The target was the cell fate regulator YlbF (YheA/YmcA/DUF963 family) from Cyclonatronum.

Target sequence: MITLEDKTTLLKAAKELGEALKASPEYEQFREAQKVFDADADVQQLVHQYNEVVQQLQRLQQMQQKDEALMTRYRDLNHLIETHPVIHALMNAQKAWKNTAAAANAALTEKLGYDFADMAKAEGGCC

Starting nanobody, numbered sequentially along its chain: QVQLVESGGGLVQAGGSLRLSCAASGSTSDIITMGWYRQAPGKQRDFLAVIRSGGSTNYADSVKGRFTISRDNAKNTAYLQMNSLKVEDTAVYYCAASHNIVFLGVYWGQGTQVTVSS

The two are predicted to dock like this:
């Protein structure tokens, strides 16, 4: 039976877990990689140029037209993205953080007998 | 597969405000990043703003301080609050969404017209 004091204790424990996760090296590395990615004007321009070129190619395909120069630009942008160290650093940091978050969820799930993150959702998928 | 539907466009006087909405449906649980672009007649699509599921944002310089992106993850909806509108903001506004944090390989909405009159 859950009392008012038990619910306060529960929420305090949850906040302490949140602080521990926030203090993890994986979280810190992810936040820093995101900050670097967001602040890098060349990377941001690259991403938006890629999205614009893909949209233009899709429009030409609908009109059954071809543009060799645009296709060359697409391949060049794609190569730059696939080899970009700032993008790789962010993607790798995100993966490491997701693994840490998943380990915390697994520890909660072990104690509870139900997947904690899944039970905490009202509906739909997971991040 | 993700479908995006924009709403909230229309006619507004210069100096005015509009709030655009973009509702996502389909495989929405995997949407990490949502954003907005716009396209004036005869021009390429220009990036405006992006927001991630954790709430971090990035803006084009041309709209910083005037536009604010937000999202409601429970509703799978992104919003663009546009203040101090100028005639130059006249365009079709497109919502975009991506399964990745770097905002690549986006799904596009059909667009909503925003017209700013002097």
């Amino acid at each position: 039976m859950i009392t008012l004091e038990d619910k306060t204790t529960l929420l305090k424990a949850a906040k302490e877990l949140g602080e521990a996760l926030k203090a993890s090296p994986e979280y810190e590395q992810f936040r820093e990689a995101q900050k670097v990615f967001d602040a890098d004007a060349d990377v941001q321009q690259l991403v938006h140029q890629y999205n614009e070129v893909v949209q233009q190619l899709q429009r030409l395909q609908q009109m059954q037209q071809k543009d060799e120069a645009l296709m060359t630009r697409y391949r060049d942008l794609n190569h730059l993205i696939e080899t970009h160290p700032v993008i790789h650093a962010l993607m790798n940091a995100q993966k490491a953080w997701k693994n840490t978050a998943a380990a915390a969820n697994a520890a909660l799930t072990e104690k509870l007998g139900y997947d904690f993150a899944d039970m905490a959702k009202a509906e739909g998928g997971c991040c | 597969q993700v479908q995006l539907v924009e709403s909230g466009g229309g006619l507004v006087q210069a100096g005015g405000s509009l709030r655009l909405s973009c509702a996502a449906s389909g495989s929405t649980s995997d949407i990490i990043t949502m954003g907005w672009y716009r396209q004036a007649p005869g021009k390429q699509r220009d990036f405006l703003a992006v927001i991630r599921s954790g709430g971090s944002t990035n803006y084009a310089d041309s709209v910083k301080g005037r536009f604010t992106i937000s999202r409601d993850n429970a509703k799978n909806t992104a919003y663009l609050q546009m203040n101090s509108l100028k005639v130059e903001d006249t365009a079709v506004y497109y919502c975009a969404a991506s399964h990745n944090i770097v905002f690549l390989g986006v799904y596009w909405g059909q667009g909503t017209q925003v017209t700013v009159s002097s």

All structures and binding effects described here were computed, and none was measured.

Round 1 made the replacement Ser53Arg in the binder's CDR2, where serine had no lasting contact with the target. Predicted affinity increased, and Arg53 was carried forward. The arginine only grazed target Gly124, near the end of the chain, so the contacts did not explain the gain.

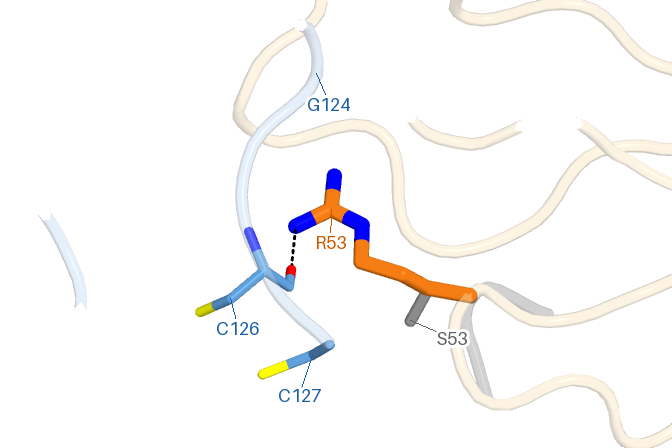
Ser53Arg near target Gly124, Cys126 and Cys127, with the old side chain in gray, the new one in orange and target residues in blue. The close-ups each come from a single predicted structure, whose polar contacts are dashed; the text counts only contacts that most of the models share.

In round 2, Val106Gln changed a CDR3 valine that rested against target Asn51. By the model, this variant was far less likely to bind than the best design so far, and valine stayed. No reliable bound arrangement emerged. Although its target neighbor was polar, the position may have needed a compact, nonpolar side chain to support the loop.

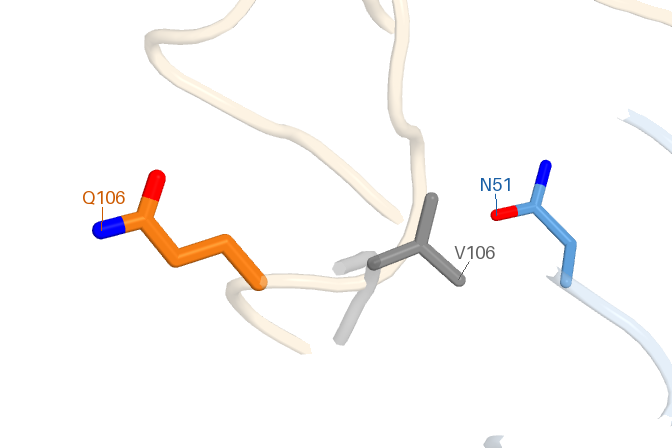
Val106Gln beside target Asn51.

Round 3 tested Arg52Leu in CDR2. The arginine lay against target Gln34 and formed a salt bridge with target Asp38. The modelled interaction got much weaker, and the replacement was dropped. The variant could not be placed on the target with confidence. Leucine can neither pair with a carboxylate nor donate side-chain hydrogen bonds, which probably made it a poor match for this polar patch.

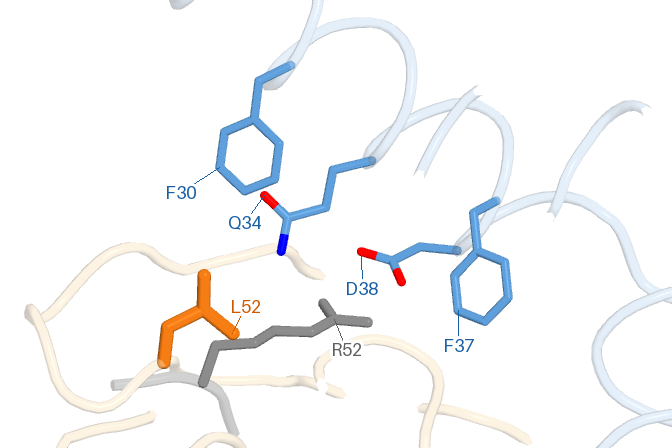
Arg52Leu with target Phe30, Gln34, Phe37 and Asp38.

Round 4 shortened a CDR3 side chain with Leu104Val. The leucine sat against a hydrophobic patch made of target Val47, Tyr50 and Ile81. Predicted affinity was essentially unchanged, and leucine was retained. Valine still met Val47 and Tyr50 but no longer reached Ile81. Nearby, binder Val102 traded target Met91 for Ile87, and binder Ile101 lost target Gln94. A smaller nonpolar group apparently covered enough of the patch.

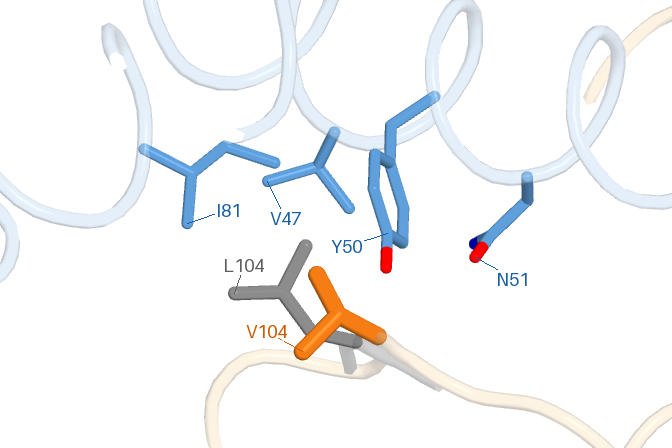
Leu104Val among target Val47, Tyr50, Asn51 and Ile81.

Round 5 combined Arg53Gly in CDR2 with Val102Ala in CDR3. The arginine had brushed target Gly124, while the valine had contacted target Phe37 and Met91. Together the replacements weakened the modelled interaction, and neither was kept. Gly53 had no steady partner, and Ala102 reached only Phe37. Reduced hydrophobic burial, loss of the arginine or a floppier CDR2 could each have contributed, and their effects could not be separated.

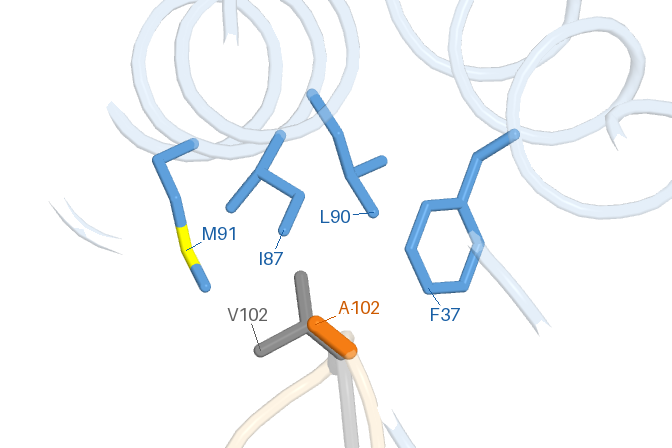
Val102Ala with target Phe37, Ile87, Leu90 and Met91.

In round 6, Leu104Arg replaced the CDR3 leucine that touched target Val47, Tyr50 and Ile81. Predicted affinity decreased sharply, so leucine remained. The model found no convincing complex. A likely reason was the cost of stripping water from a long, charged side chain to fit it against a largely nonpolar surface.

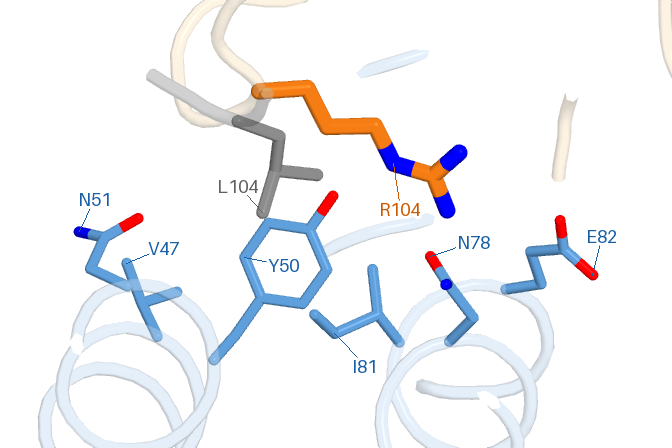
Leu104Arg with target Val47, Tyr50, Asn78, Ile81 and Glu82.

Round 7 introduced Asn58Ser in CDR2. In the best design so far, the asparagine leaned on target Asp38 and hydrogen-bonded to its backbone. The model judged the variant less likely to bind, and it was set aside. Serine made only a glancing contact with Asp38, and binder Ile101 lost touch with target Gln34. Serine is polar too, but it was probably too short to preserve the hydrogen bond.

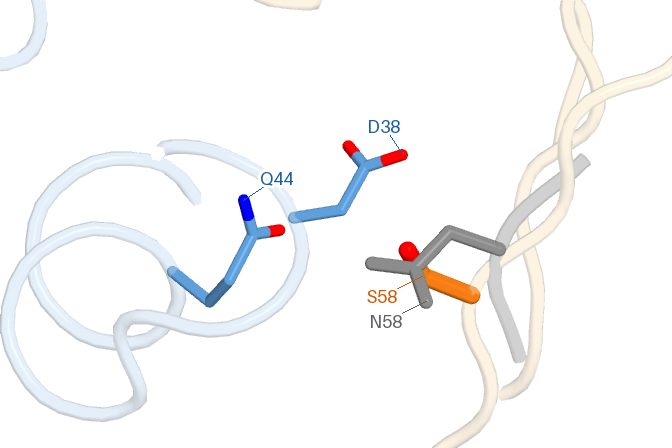
Asn58Ser near target Asp38 and Gln44.

Round 8 paired Asn58Arg with Val102Tyr, changing both the CDR2 asparagine bonded to the backbone of target Asp38 and the CDR3 valine beside target Phe37 and Met91. The modelled interaction stayed about as strong, and the pair was not adopted. Arg58 contacted target Asp38 and hydrogen-bonded to target Gln44. Tyr102 lay against target Phe37, Leu90 and Met91 and hydrogen-bonded to Gln94. However, binder Tyr37 lost its hydrogen bond to target His48, binder Phe47 lost its contact with that histidine, and binder Ile101 left target Gln34. The gains and losses may have cancelled.

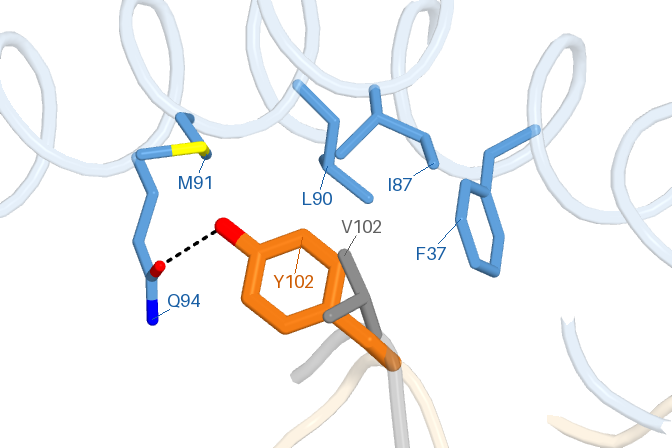
Val102Tyr among target Phe37, Ile87, Leu90, Met91 and Gln94.

Round 9 tried Leu104Thr at the CDR3 position facing target Val47, Tyr50 and Ile81. Predicted affinity decreased, and leucine again stayed. Threonine held on to Tyr50 alone. Binder Val102 gained target Ile87, but binder Ile101 lost target Gln34, and the backbone of binder Gly105 lost its hydrogen bond to target Asn51. Threonine is close in shape to the tolerated valine, with a hydroxyl in place of a methyl, so polarity was a more likely cause than size.

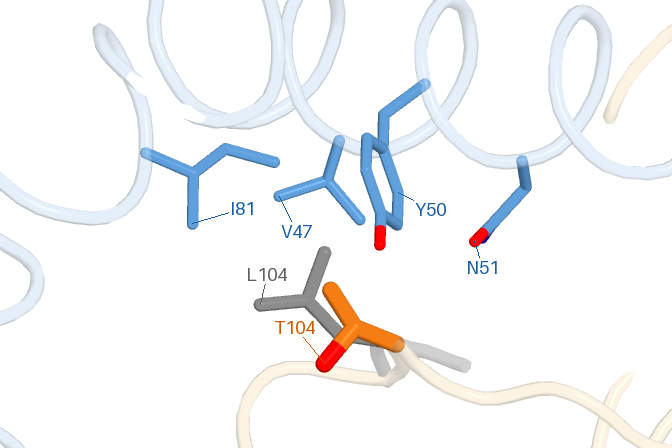
Leu104Thr with target Val47, Tyr50, Asn51 and Ile81.

In round 10, Gly105Glu added a side chain to the CDR3 glycine whose backbone hydrogen-bonded to target Asn51. The modelled interaction got weaker, and glycine was retained. Glutamate merely skimmed Asn51, without the hydrogen bond. Glycine's small size and conformational freedom may have allowed the backbone to approach the target's amide.

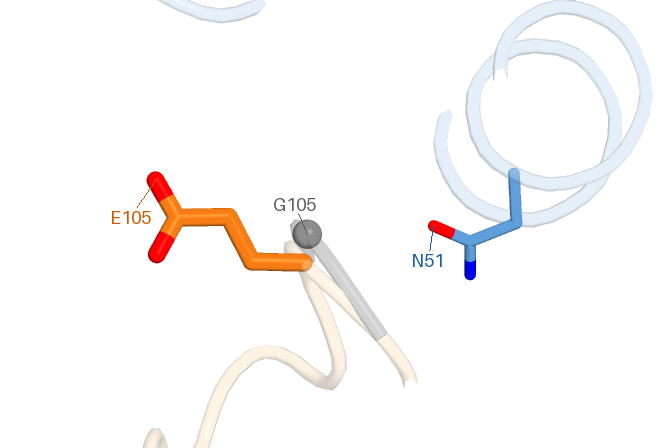
Gly105Glu beside target Asn51.

Round 11 made the CDR3 replacement Ile101Tyr. The isoleucine had nestled among target Phe30, Gln34, Leu90 and Gln94. This variant was more likely to bind, by the model, and became the best design so far. Tyrosine contacted target Gln34, Phe37, Asp38 and Leu90, hydrogen-bonding to Asp38 through its side chain and to target Gln94 through its backbone. A ring tipped with a hydroxyl plausibly suited a nonpolar surface with an acidic edge.

The whole binder also shifted, so the gain may not have been purely local. Binder Asp30 formed a salt bridge with target Lys98, binder Tyr37 moved from target His48 to Glu52, and binder Arg52 left target Gln34. The shift also brought binder Asp46 close to the like charge of target Glu52.

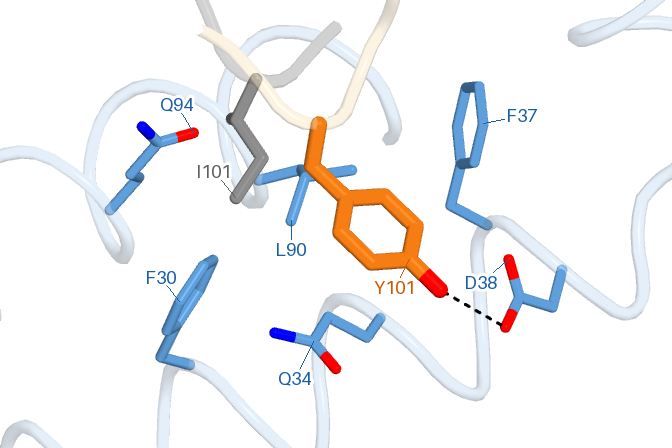
Ile101Tyr with target Phe30, Gln34, Phe37, Asp38, Leu90 and Gln94.

Round 12 tested Leu104Pro in CDR3, where the leucine now rested on target Tyr50. A large decrease in predicted affinity followed, and the variant was discarded. It had no dependable placement on the target. Proline is nonpolar, but it restricts the backbone and lacks an amide hydrogen, so it may have distorted the loop.

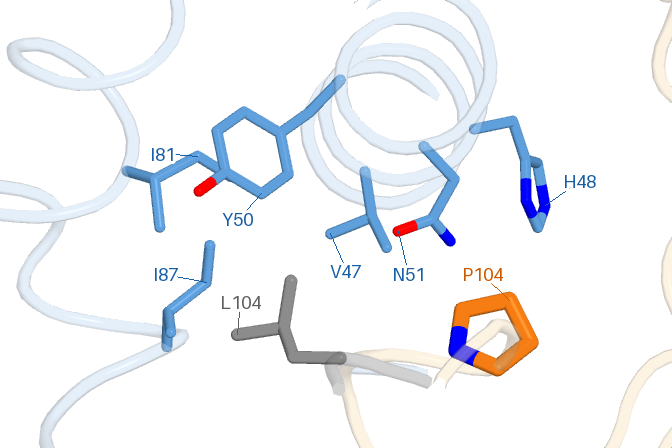
Leu104Pro, laid onto the earlier design's pose, with target Val47, Tyr50, Asn51 and Ile81.

Round 13 combined Ile32Glu in CDR1 with Phe103Gly in CDR3. The isoleucine had only brushed target Gln94, and the phenylalanine had hydrogen-bonded to target Asn51 through its backbone. The modelled interaction got stronger, and both replacements were carried forward. Glu32 lightly touched target Phe30 and Gln94, Gly103 kept the backbone bond, and binder Val106 regained contact with target Asn51. The phenyl ring thus appeared dispensable, but these small changes did not clearly explain the gain, and neither replacement could be credited alone.

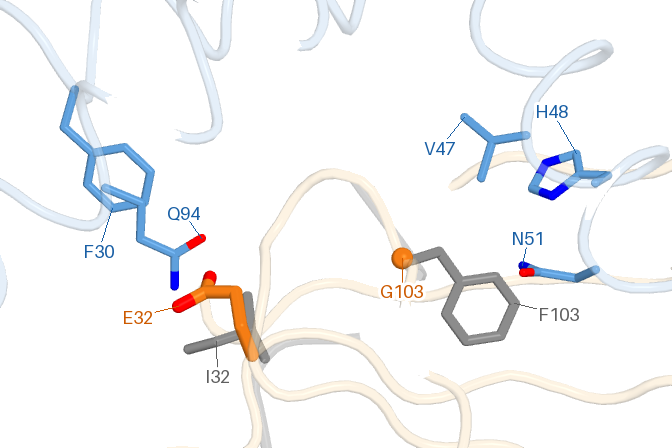
Phe103Gly and Ile32Glu with target Phe30, Val47, His48, Asn51 and Gln94.

In round 14, Asn100Arg changed a CDR3 asparagine lying against target Met91. The model rated the variant much less likely to bind, and asparagine stayed. No trustworthy complex was obtained. Arginine may have been too bulky here, or its charge may have been repelled by nearby target Lys98.

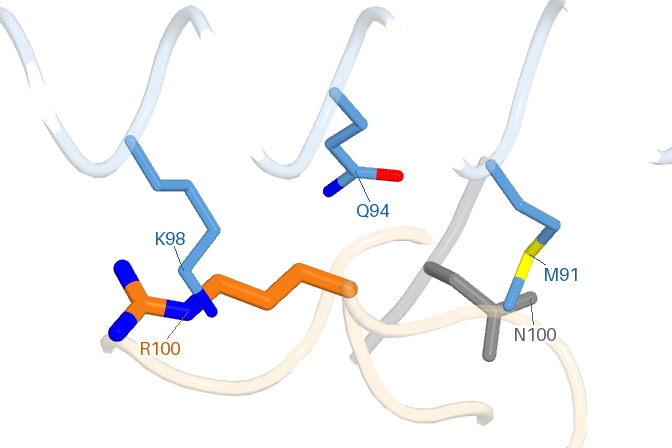
Asn100Arg, laid onto the earlier design's pose, with target Met91, Gln94 and Lys98.

Round 15 tried Tyr101Arg. This CDR3 tyrosine contacted target Phe30, Gln34, Phe37, Asp38 and Leu90, with hydrogen bonds to Asp38 and, through its backbone, Gln94. Predicted affinity fell steeply, and tyrosine was kept. In a shifted pose, arginine touched target Phe30, Leu90 and Gln94 and hydrogen-bonded to Gln34, but missed Phe37 and Asp38. Binder Tyr37 lost its packing against target Asn51 and Glu52, and binder Gln44 lost its hydrogen bond to Glu52. New links from binder Glu32 to target Gln94 and binder Arg52 to target Asp38 apparently could not make up for the missing ring and the disturbed framework contacts.

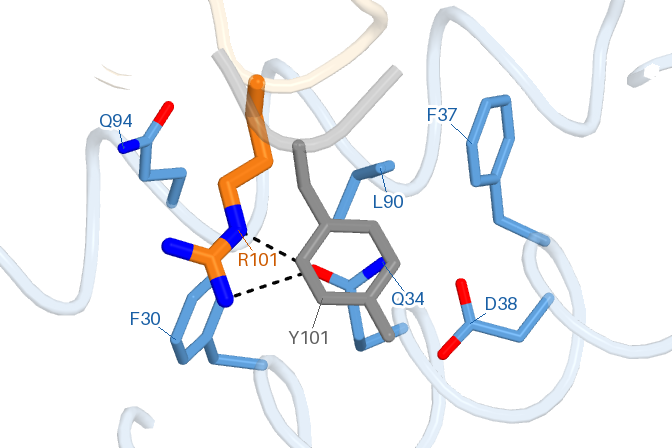
Tyr101Arg with target Phe30, Gln34, Phe37, Asp38, Leu90 and Gln94.

Round 16 lengthened a CDR2 side chain with Asn58Gln. By this stage the asparagine lay against target Gln44 and hydrogen-bonded to both it and target His48. The variant was about as likely to bind, by the model, and asparagine was retained. Glutamine kept the contact and bond with Gln44 but not the bond to His48, while binder Tyr37 lost its packing against target Asn51. Preserving an amide that reached target Gln44 seemed sufficient.

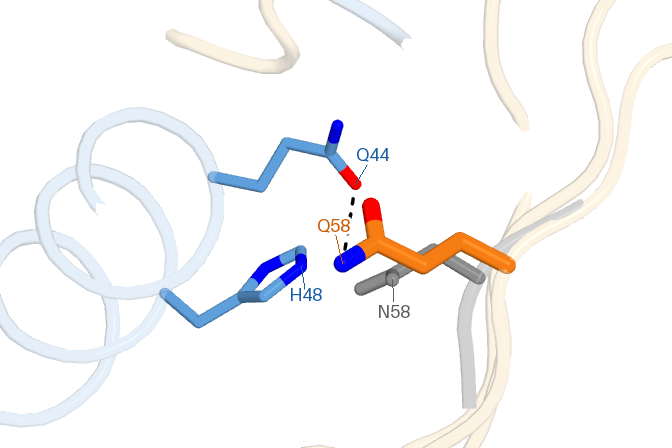
Asn58Gln near target Gln44 and His48.

Round 17 made Asn58Val at the same CDR2 asparagine, the hydrogen-bond partner of target Gln44 and His48. The modelled interaction became far weaker, and the replacement was rejected. Valine touched only target Asp38. Binder Tyr37 gained a hydrogen bond to target His48 but lost its hold on Asn51 and Glu52. Taken with the serine, glutamine and paired arginine variants, this suggested that position 58 needed a polar group with enough reach to hydrogen-bond to the target.

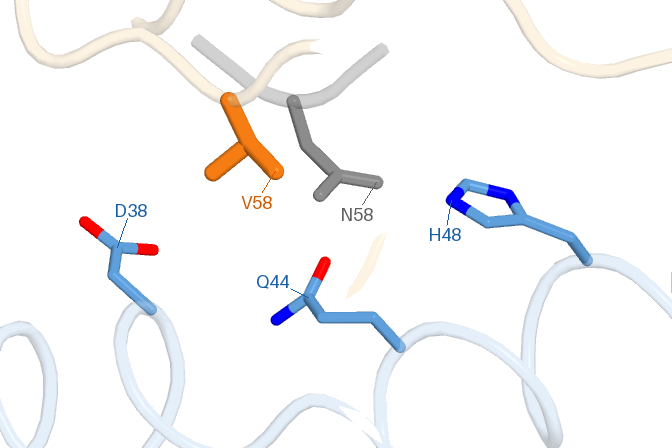
Asn58Val with target Asp38, Gln44 and His48.

The best design overall carried Ile32Glu, Ser53Arg, Ile101Tyr and Phe103Gly. Its predicted affinity was far higher than that of the starting nanobody, and its interface was modelled with confidence.

Final sequence: QVQLVESGGGLVQAGGSLRLSCAASGSTSDIETMGWYRQAPGKQRDFLAVIRRGGSTNYADSVKGRFTISRDNAKNTAYLQMNSLKVEDTAVYYCAASHNYVGLGVYWGQGTQVTVSS

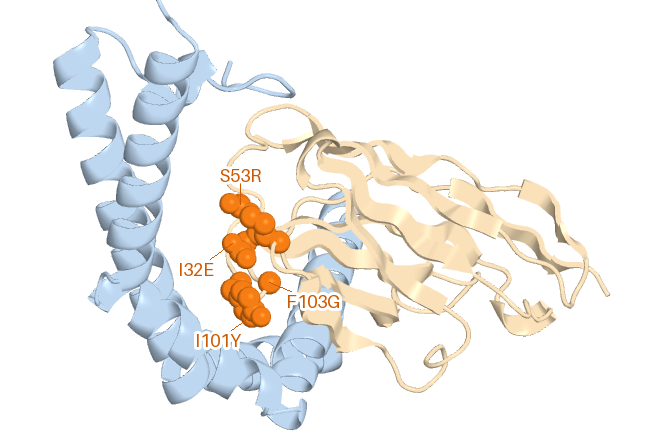
The whole final complex, with the target in pale blue, the binder in pale orange and side chains that differ from the start as orange spheres.

Overall, the predictions favored a binder whose CDR3 covered the nonpolar surface of the target's helices. Tyrosine served best at binder position 101, reaching target Phe30, Phe37 and Leu90 while bonding to Asp38. Binder Val102 covered target Phe37, Val47, Ile87, Leu90 and Met91, and position 104 favored leucine or valine against target Tyr50. Binder position 103 bonded to target Asn51 through its backbone and needed no side chain to do so, while Asn100, Gly105 and Val106 each outperformed the one alternative tried.

Around that core, the predictions favored polar partners: an amide at binder position 58 for target Gln44, and arginines at 52 and 53, although neither arginine was a main contact in the final complex. Binder Asp30 paired with target Lys98, and framework residues Tyr37, Gln44, Arg45, Phe47 and Trp108 lined the target helix from His48 to Gln55, though none of these was varied. The changes to avoid, by the model, were a charged, polar or proline residue at binder position 104, arginine at 100 or 101, glutamate at 105, glutamine at 106, leucine at 52, and a short or nonpolar side chain at 58.